Designing a minibinder against NIF3

A proline set into a helix lay in the middle of the binding site on NGG1p interacting factor NIF3, from Bacteriovoracales. Around it were small alanines and charged side chains, and facing it was a helical minibinder of 94 residues. All structures and binding effects described here were computed, and none was checked at the bench.

Target sequence: MVKLVFYIPKNEEKPVLDAIFAAGAGQIGNYINCCFKTEGFGQFMAKVGANPKIGKINELETVVEYRIETICPKSKLDDVLVALRKTHPYEEPAIDVFELYNKI

Starting binder: MTFEELIEKAREEMKEFGEPEATEVFLEFLRSAYEVFLEGKGELDEEFVIKRAKKAAYAAAIFLGLDPSNPKDREIMEKIEELGKKYLLELKNQ

Folding the sequences together gives this model.
Amino acid sequence: MVKLVFYIPKNEEKPVLDAIFAAGAGQIGNYINCCFKTEGFGQFMAKVGANPKIGKINELETVVEYRIETICPKSKLDDVLVALRKTHPYEEPAIDVFELYNKI
Amino acid sequence: MTFEELIEKAREEMKEFGEPEATEVFLEFLRSAYEVFLEGKGELDEEFVIKRAKKAAYAAAIFLGLDPSNPKDREIMEKIEELGKKYLLELKNQ
Repeated sequence: MVKLVFYIPKNEEKPVLDAIFAAGAGQIGNYINCCFKTEGFGQFMAKVGANPKIGKINELETVVEYRIETICPKSKLDDVLVALRKTHPYEEPAIDVFELYNKI
Repeated sequence: MTFEELIEKAREEMKEFGEPEATEVFLEFLRSAYEVFLEGKGELDEEFVIKRAKKAAYAAAIFLGLDPSNPKDREIMEKIEELGKKYLLELKNQ
């Protein structure tokens, strides 16, 4: 089992979550579509060479985002990551994967 | 045509592909695109429409069990992508 963490603008998460759950994420025992959402503020500054859809070059931007946490089997991780990258609104989304202690 | 009337029209056209969950996830990508447009965070320009339609088609393909590397399955995904482009352009005119 791994924990998958990614960030997504508020109001764009539902169909992306549906896609990764269909790919094999989010099952805990007999419960499906499991995740935890934390609302927060992502920030970035676009440098020269970026093509920002939000904000201006060299200006700090803050966007309301969800930090999404879910789990998936290692055997499904590749399919889940493909689904996430293919459906995520950002071309370079922040994605973190953590191996879970297997006695839990 | 209202947004909800357009969504129902897209729902009817998606029925030919079968799986109701594929239809619903496809429509969610249209709805989220409209919300981004209404919030002024983006335009429904050609680049955005093409990218969002591909995302909608890919998500629908997962529920349909389609393999993107299979040529016949890619033809189906392309049909769904064209529907996505069609309806995203109609949303722009709302």

That proline was the target's P15, covered by V25, E28 and F29 from the binder's second helix. The binder's third helix supplied salt bridges, a hydrogen bond and further packing. Each mutant was built on the best design so far and compared with it, and every swap was in the binder.

1. F29→H came out behind in the prediction and was dropped. The phenylalanine had rested against both P15 and T87 of the target. Histidine is smaller and more polar, so it probably made a poorer partner for the proline ring and the threonine methyl group, although the mutant's placement was too uncertain to show its contacts.

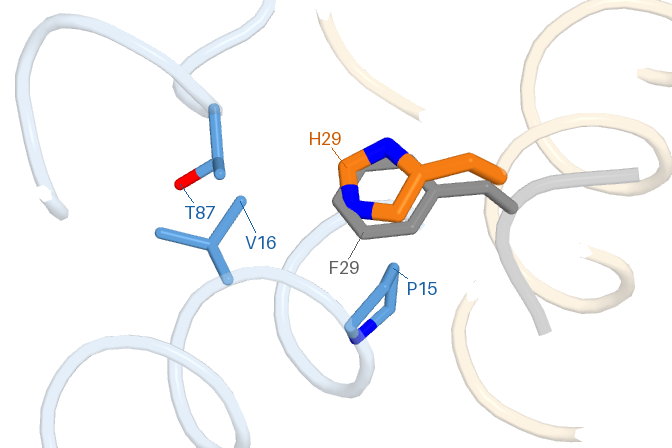
The binder's F29→H swap, old side chain in gray and new in orange, with target residues P15, V16 and T87 in blue. Each close-up shows one of several predicted models, with close polar atoms joined by dashes; the description keeps to bonds found in a majority of the models.

2. With F63→D, predicted affinity decreased sharply, and the starting design stayed. From the third helix, F63 had lain against the target's D18 and A22. No reliable complex emerged, but the likely trouble was that aspartate removed a broad nonpolar surface and brought a negative charge near the target's own aspartate.

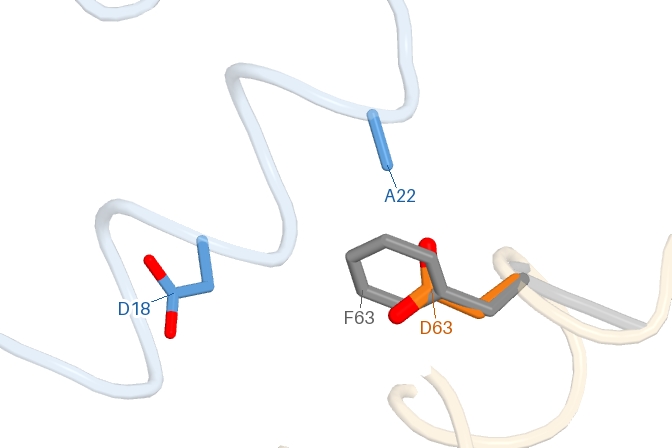
F63→D laid onto the earlier design's pose, beside target residues D18 and A22.

3. R52→K/I62→Q made the modelled interaction much weaker and was discarded. In the third helix, R52 had formed a salt bridge with the target's E12, while I62 had covered its A19 and A22. Lysine kept the charge, whereas glutamine offered a polar amide to alanine methyl groups. That made glutamine the likelier culprit, but with paired swaps and no dependable structure, the blame could not be assigned.

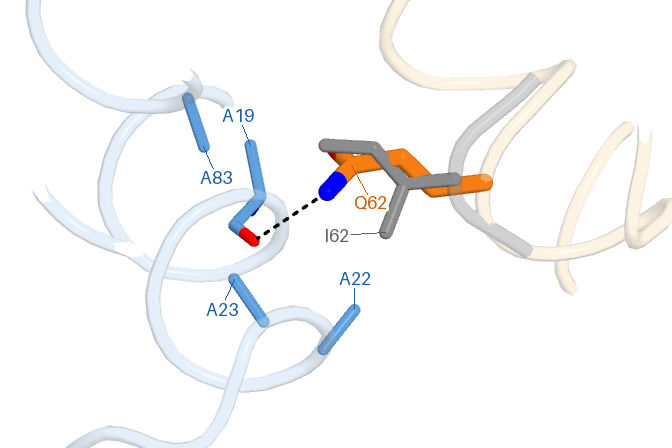
I62→Q with target residues A19, A22, A23 and A83.

4. R52→Y/K55→L fell far behind in the prediction, and neither swap was kept. K55, also in the third helix, had leaned on the target's T87 and hydrogen-bonded to the backbone of its H88. Leucine could not make that bond, and tyrosine could not replace arginine's charge. Either loss might have mattered, and the new contacts remained unresolved.

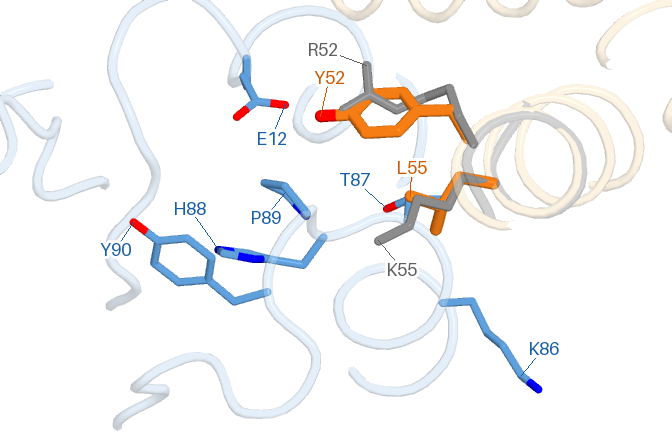
R52→Y/K55→L superimposed on the earlier pose, with target residues E12 and K86 through Y90.

5. For E28→M/Y58→M, predicted affinity decreased greatly, so the pair was set aside. E28 had touched the target's K14 and P15, and Y58, in the third helix, had lain along the target's K86. An aromatic ring suits the long carbon chain of a lysine, and flexible methionine may have been a poor substitute. The binder could not be placed with confidence, however, and the two effects were not separated.

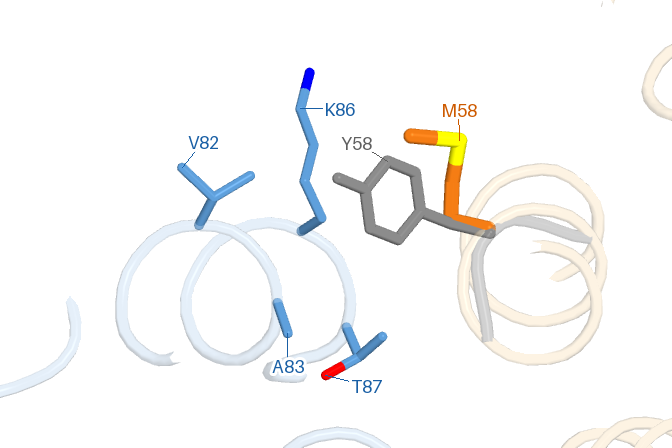
Y58→M laid onto the earlier pose, near target residues V82, A83, K86 and T87.

6. V25→M/E28→H left the modelled interaction far weaker and was also rejected. Both original residues had met the target's P15, and both replacements were bulkier. Crowding around the rigid proline was a plausible cause, though there was no trustworthy pose to confirm it.

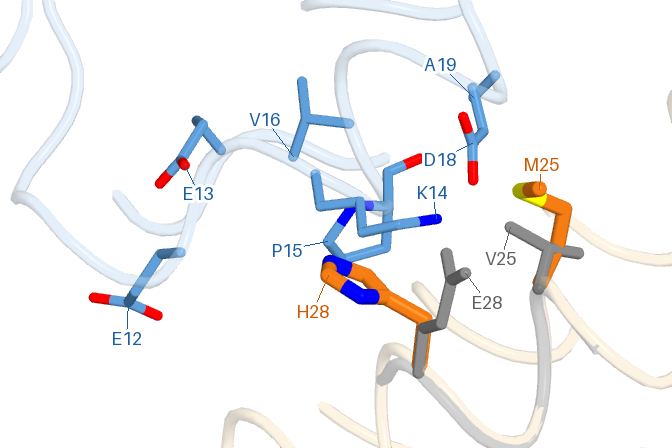
V25→M/E28→H overlaid on the earlier pose, with target residues including K14, P15 and D18.

7. K55→I, on its own, came out far behind in the prediction and went no further. The mutant had no well-defined binding position. Isoleucine retained nonpolar surface for the target's T87, but lacked the reach and the amino group to bond with the H88 backbone, suggesting that packing alone was insufficient here.

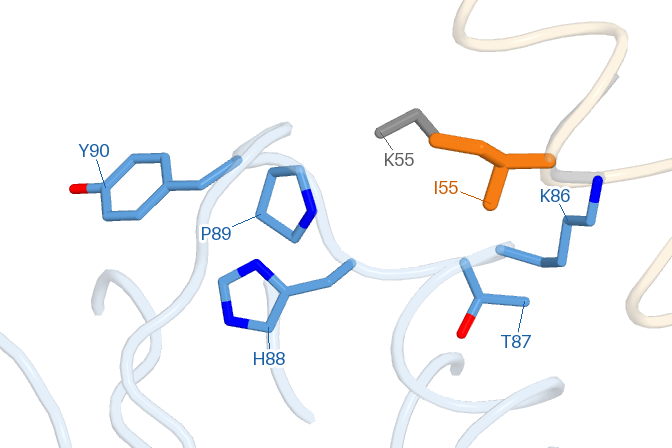
K55→I placed on the earlier pose, beside target residues K86 through Y90.

8. R52→Y alone left predicted affinity essentially unchanged, and the starting design remained the best design so far. Tyrosine replaced the salt bridge to the target's E12 with a hydrogen bond, and the binder's S32 gained a hydrogen bond to the backbone of target N11. The charge thus seemed dispensable, which pointed to K55→L as the main problem in the fourth mutant.

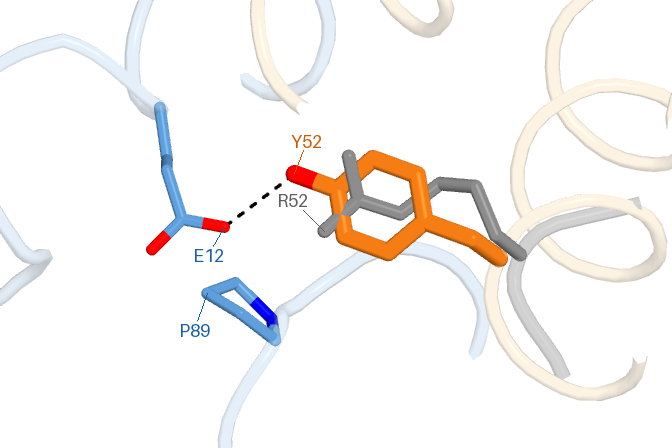
R52→Y with target residues E12 and P89.

9. E47→D/A61→S came out ahead in the prediction and became the best design so far. Both positions lay in the third helix, and neither made lasting contact with the target before or after. The contacts did not explain the gain.

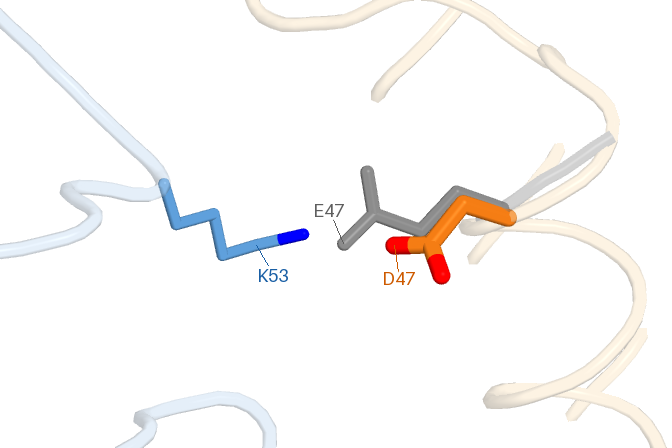
E47→D with the target's K53.

10. With E35→Y/F48→D, predicted affinity increased, and both swaps were carried forward. In the second helix, E35 had only grazed the target's N11, whereas tyrosine settled against it. In the third, F48 had hardly met the target's K53, whereas aspartate formed a salt bridge with it, as did the binder's D45. The binder also gained V25 packing against target D18 and the S32 bond to the N11 backbone, while F29 lost touch with target V16. Either the added packing or the charge pairing could have helped.

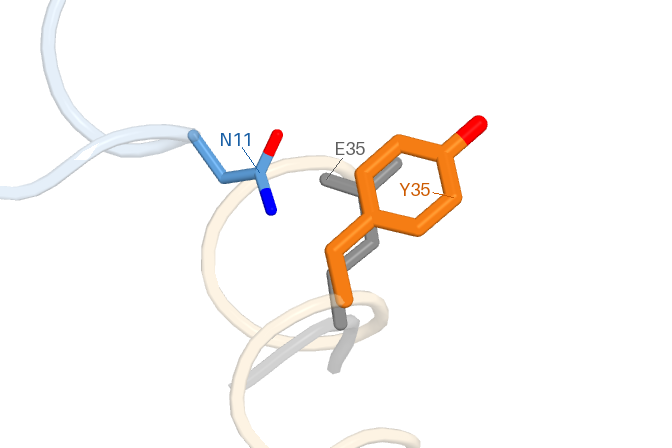
E35→Y with the target's N11.

11. After E28→R/I62→V, the modelled interaction got much weaker, and the pair was abandoned. Arginine put a positive charge where glutamate had adjoined the target's K14, and valine shortened the side chain covering its A19 and A22. Repulsion and lost packing were both reasonable guesses, but the complex was too uncertain to distinguish them.

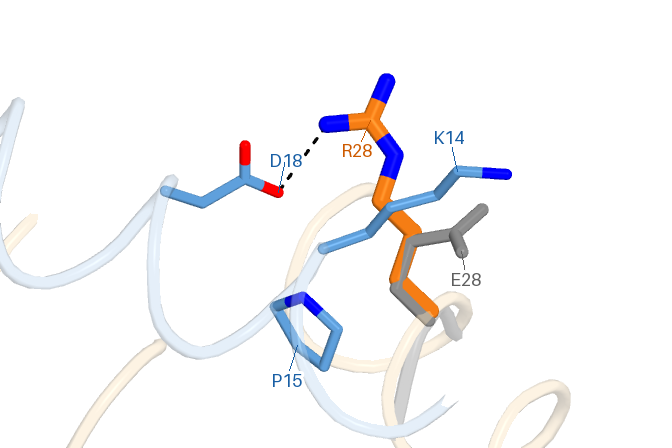
E28→R with target residues K14, P15 and D18.

12. Y35→E/M77→Q decreased predicted affinity and was not retained. The restored glutamate still lay against the target's N11, and position 77, in the fourth helix, had no stable target contact in either form. Elsewhere, the binder's Y58 gained contact with target A83 and T87, while D45 lost its bridge to target K53. This fitted a benefit from tyrosine at 35 without isolating it.

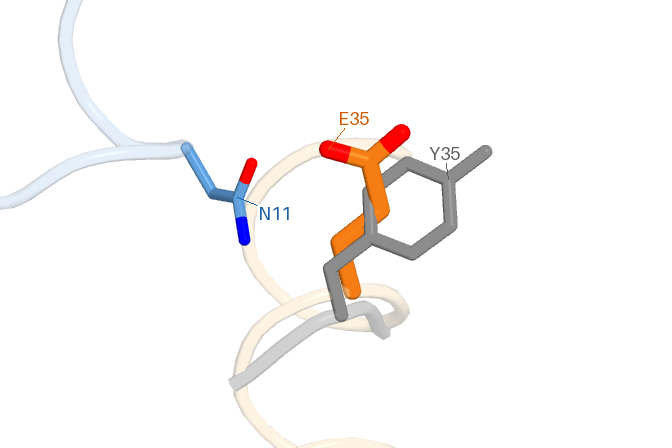
Y35→E beside the target's N11.

13. E28→S/D45→Y came out about level in the prediction, so the best design so far stood. Serine kept contact with the target's P15 but not its K14. Tyrosine at loop position 45 gave up the salt bridge to target K53, and a bridge from the binder's D47 to that lysine vanished too. Either those bridges mattered little, or the smaller residue at 28 offset their loss.

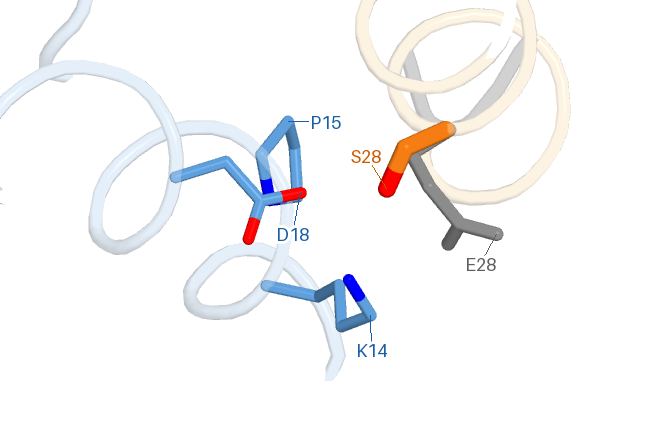
E28→S with target residues K14, P15 and D18.

14. K55→N brought a large decrease in predicted affinity, and lysine stayed. Asparagine can donate hydrogen bonds, but was probably too short to extend past the target's T87 to the H88 backbone. Although no convincing pose was found, the result agreed with the leucine and isoleucine mutants: this position appeared to need lysine's length and charged tip.

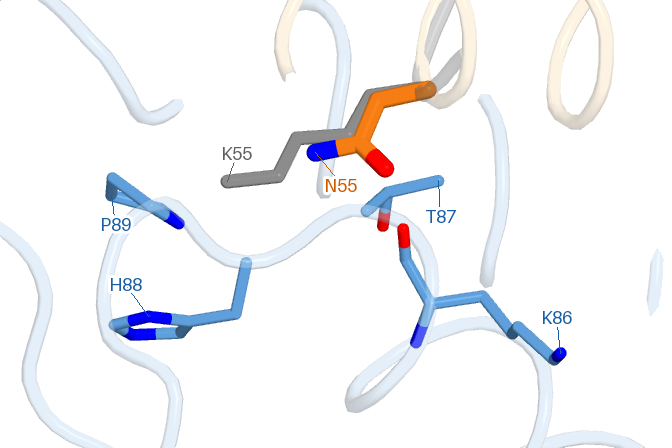
K55→N laid onto the earlier pose, with target residues K86, T87, H88 and P89.

15. A10→I/V25→K finished far behind in the prediction and was dropped. V25 had nestled against the target's P15 and D18, while A10, in the first helix, had no regular contact with the target. Lysine may have fitted poorly against the proline despite the nearby acid, or isoleucine may have strained the binder's fold. The mutant's own contacts could not be established.

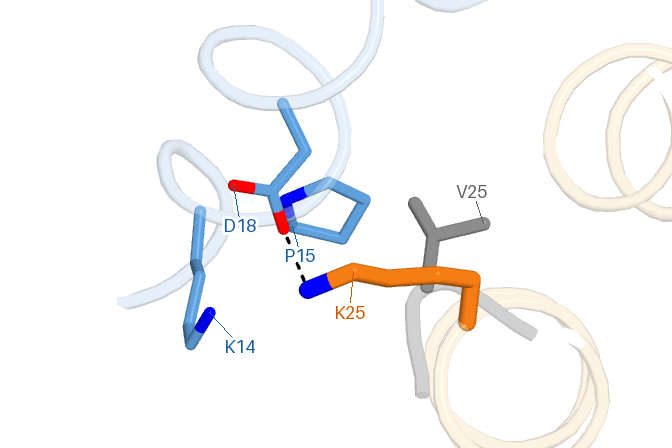
V25→K with target residues K14, P15 and D18.

16. With E28→G, the modelled interaction got stronger, and the swap was kept. Glutamate had pressed against the target's K14 and P15, whereas glycine merely brushed P15, and the binder's V36 lost contact with target E12. These losses did not explain the gain. Perhaps removing the side chain let the helix sit more comfortably, an idea consistent with the serine mutant holding level and the bulkier ones falling behind, although each of those carried a second swap.

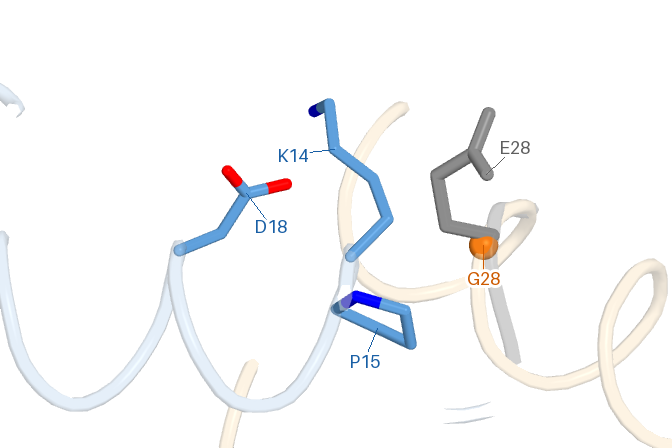
E28→G with target residues K14, P15 and D18.

That last mutant was the best design overall. It carried E28→G/E35→Y/E47→D/F48→D/A61→S and came out far ahead of the start in the prediction, with a confidently modelled interface.

Final binder: MTFEELIEKAREEMKEFGEPEATEVFLGFLRSAYYVFLEGKGELDEDDVIKRAKKAAYAASIFLGLDPSNPKDREIMEKIEELGKKYLLELKNQ

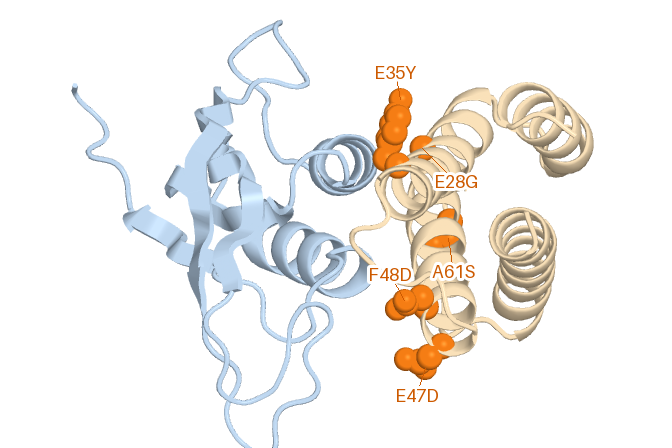
The final complex, with the target in pale blue, the binder in pale orange and side chains that differ from the start as orange spheres.

The predictions favored a binder with nonpolar side chains along the target's proline-bearing helix: V25 and F29 over P15, I62 over A19 and A22, and F63 against D18 and A22. Single swaps supported the two phenylalanines, while V25, I62 and the aromatic Y58 against target K86 were tested only in pairs. The most consistent preference was for lysine at binder position 55, which in the final model bonded to the backbone of target H88 and P89.

Around that core, the predictions favored glycine at binder position 28 and accepted either arginine or tyrosine at 52 as a partner for target E12. The binder's S32 and Y35 held the target's N11. Acids near target K53 accompanied the gains, but their salt bridges were not among the final contacts. What the predictions argued against was polar or charged replacements in the nonpolar patch, shorter side chains at 55 and, more tentatively, bulk at 28 beside the proline.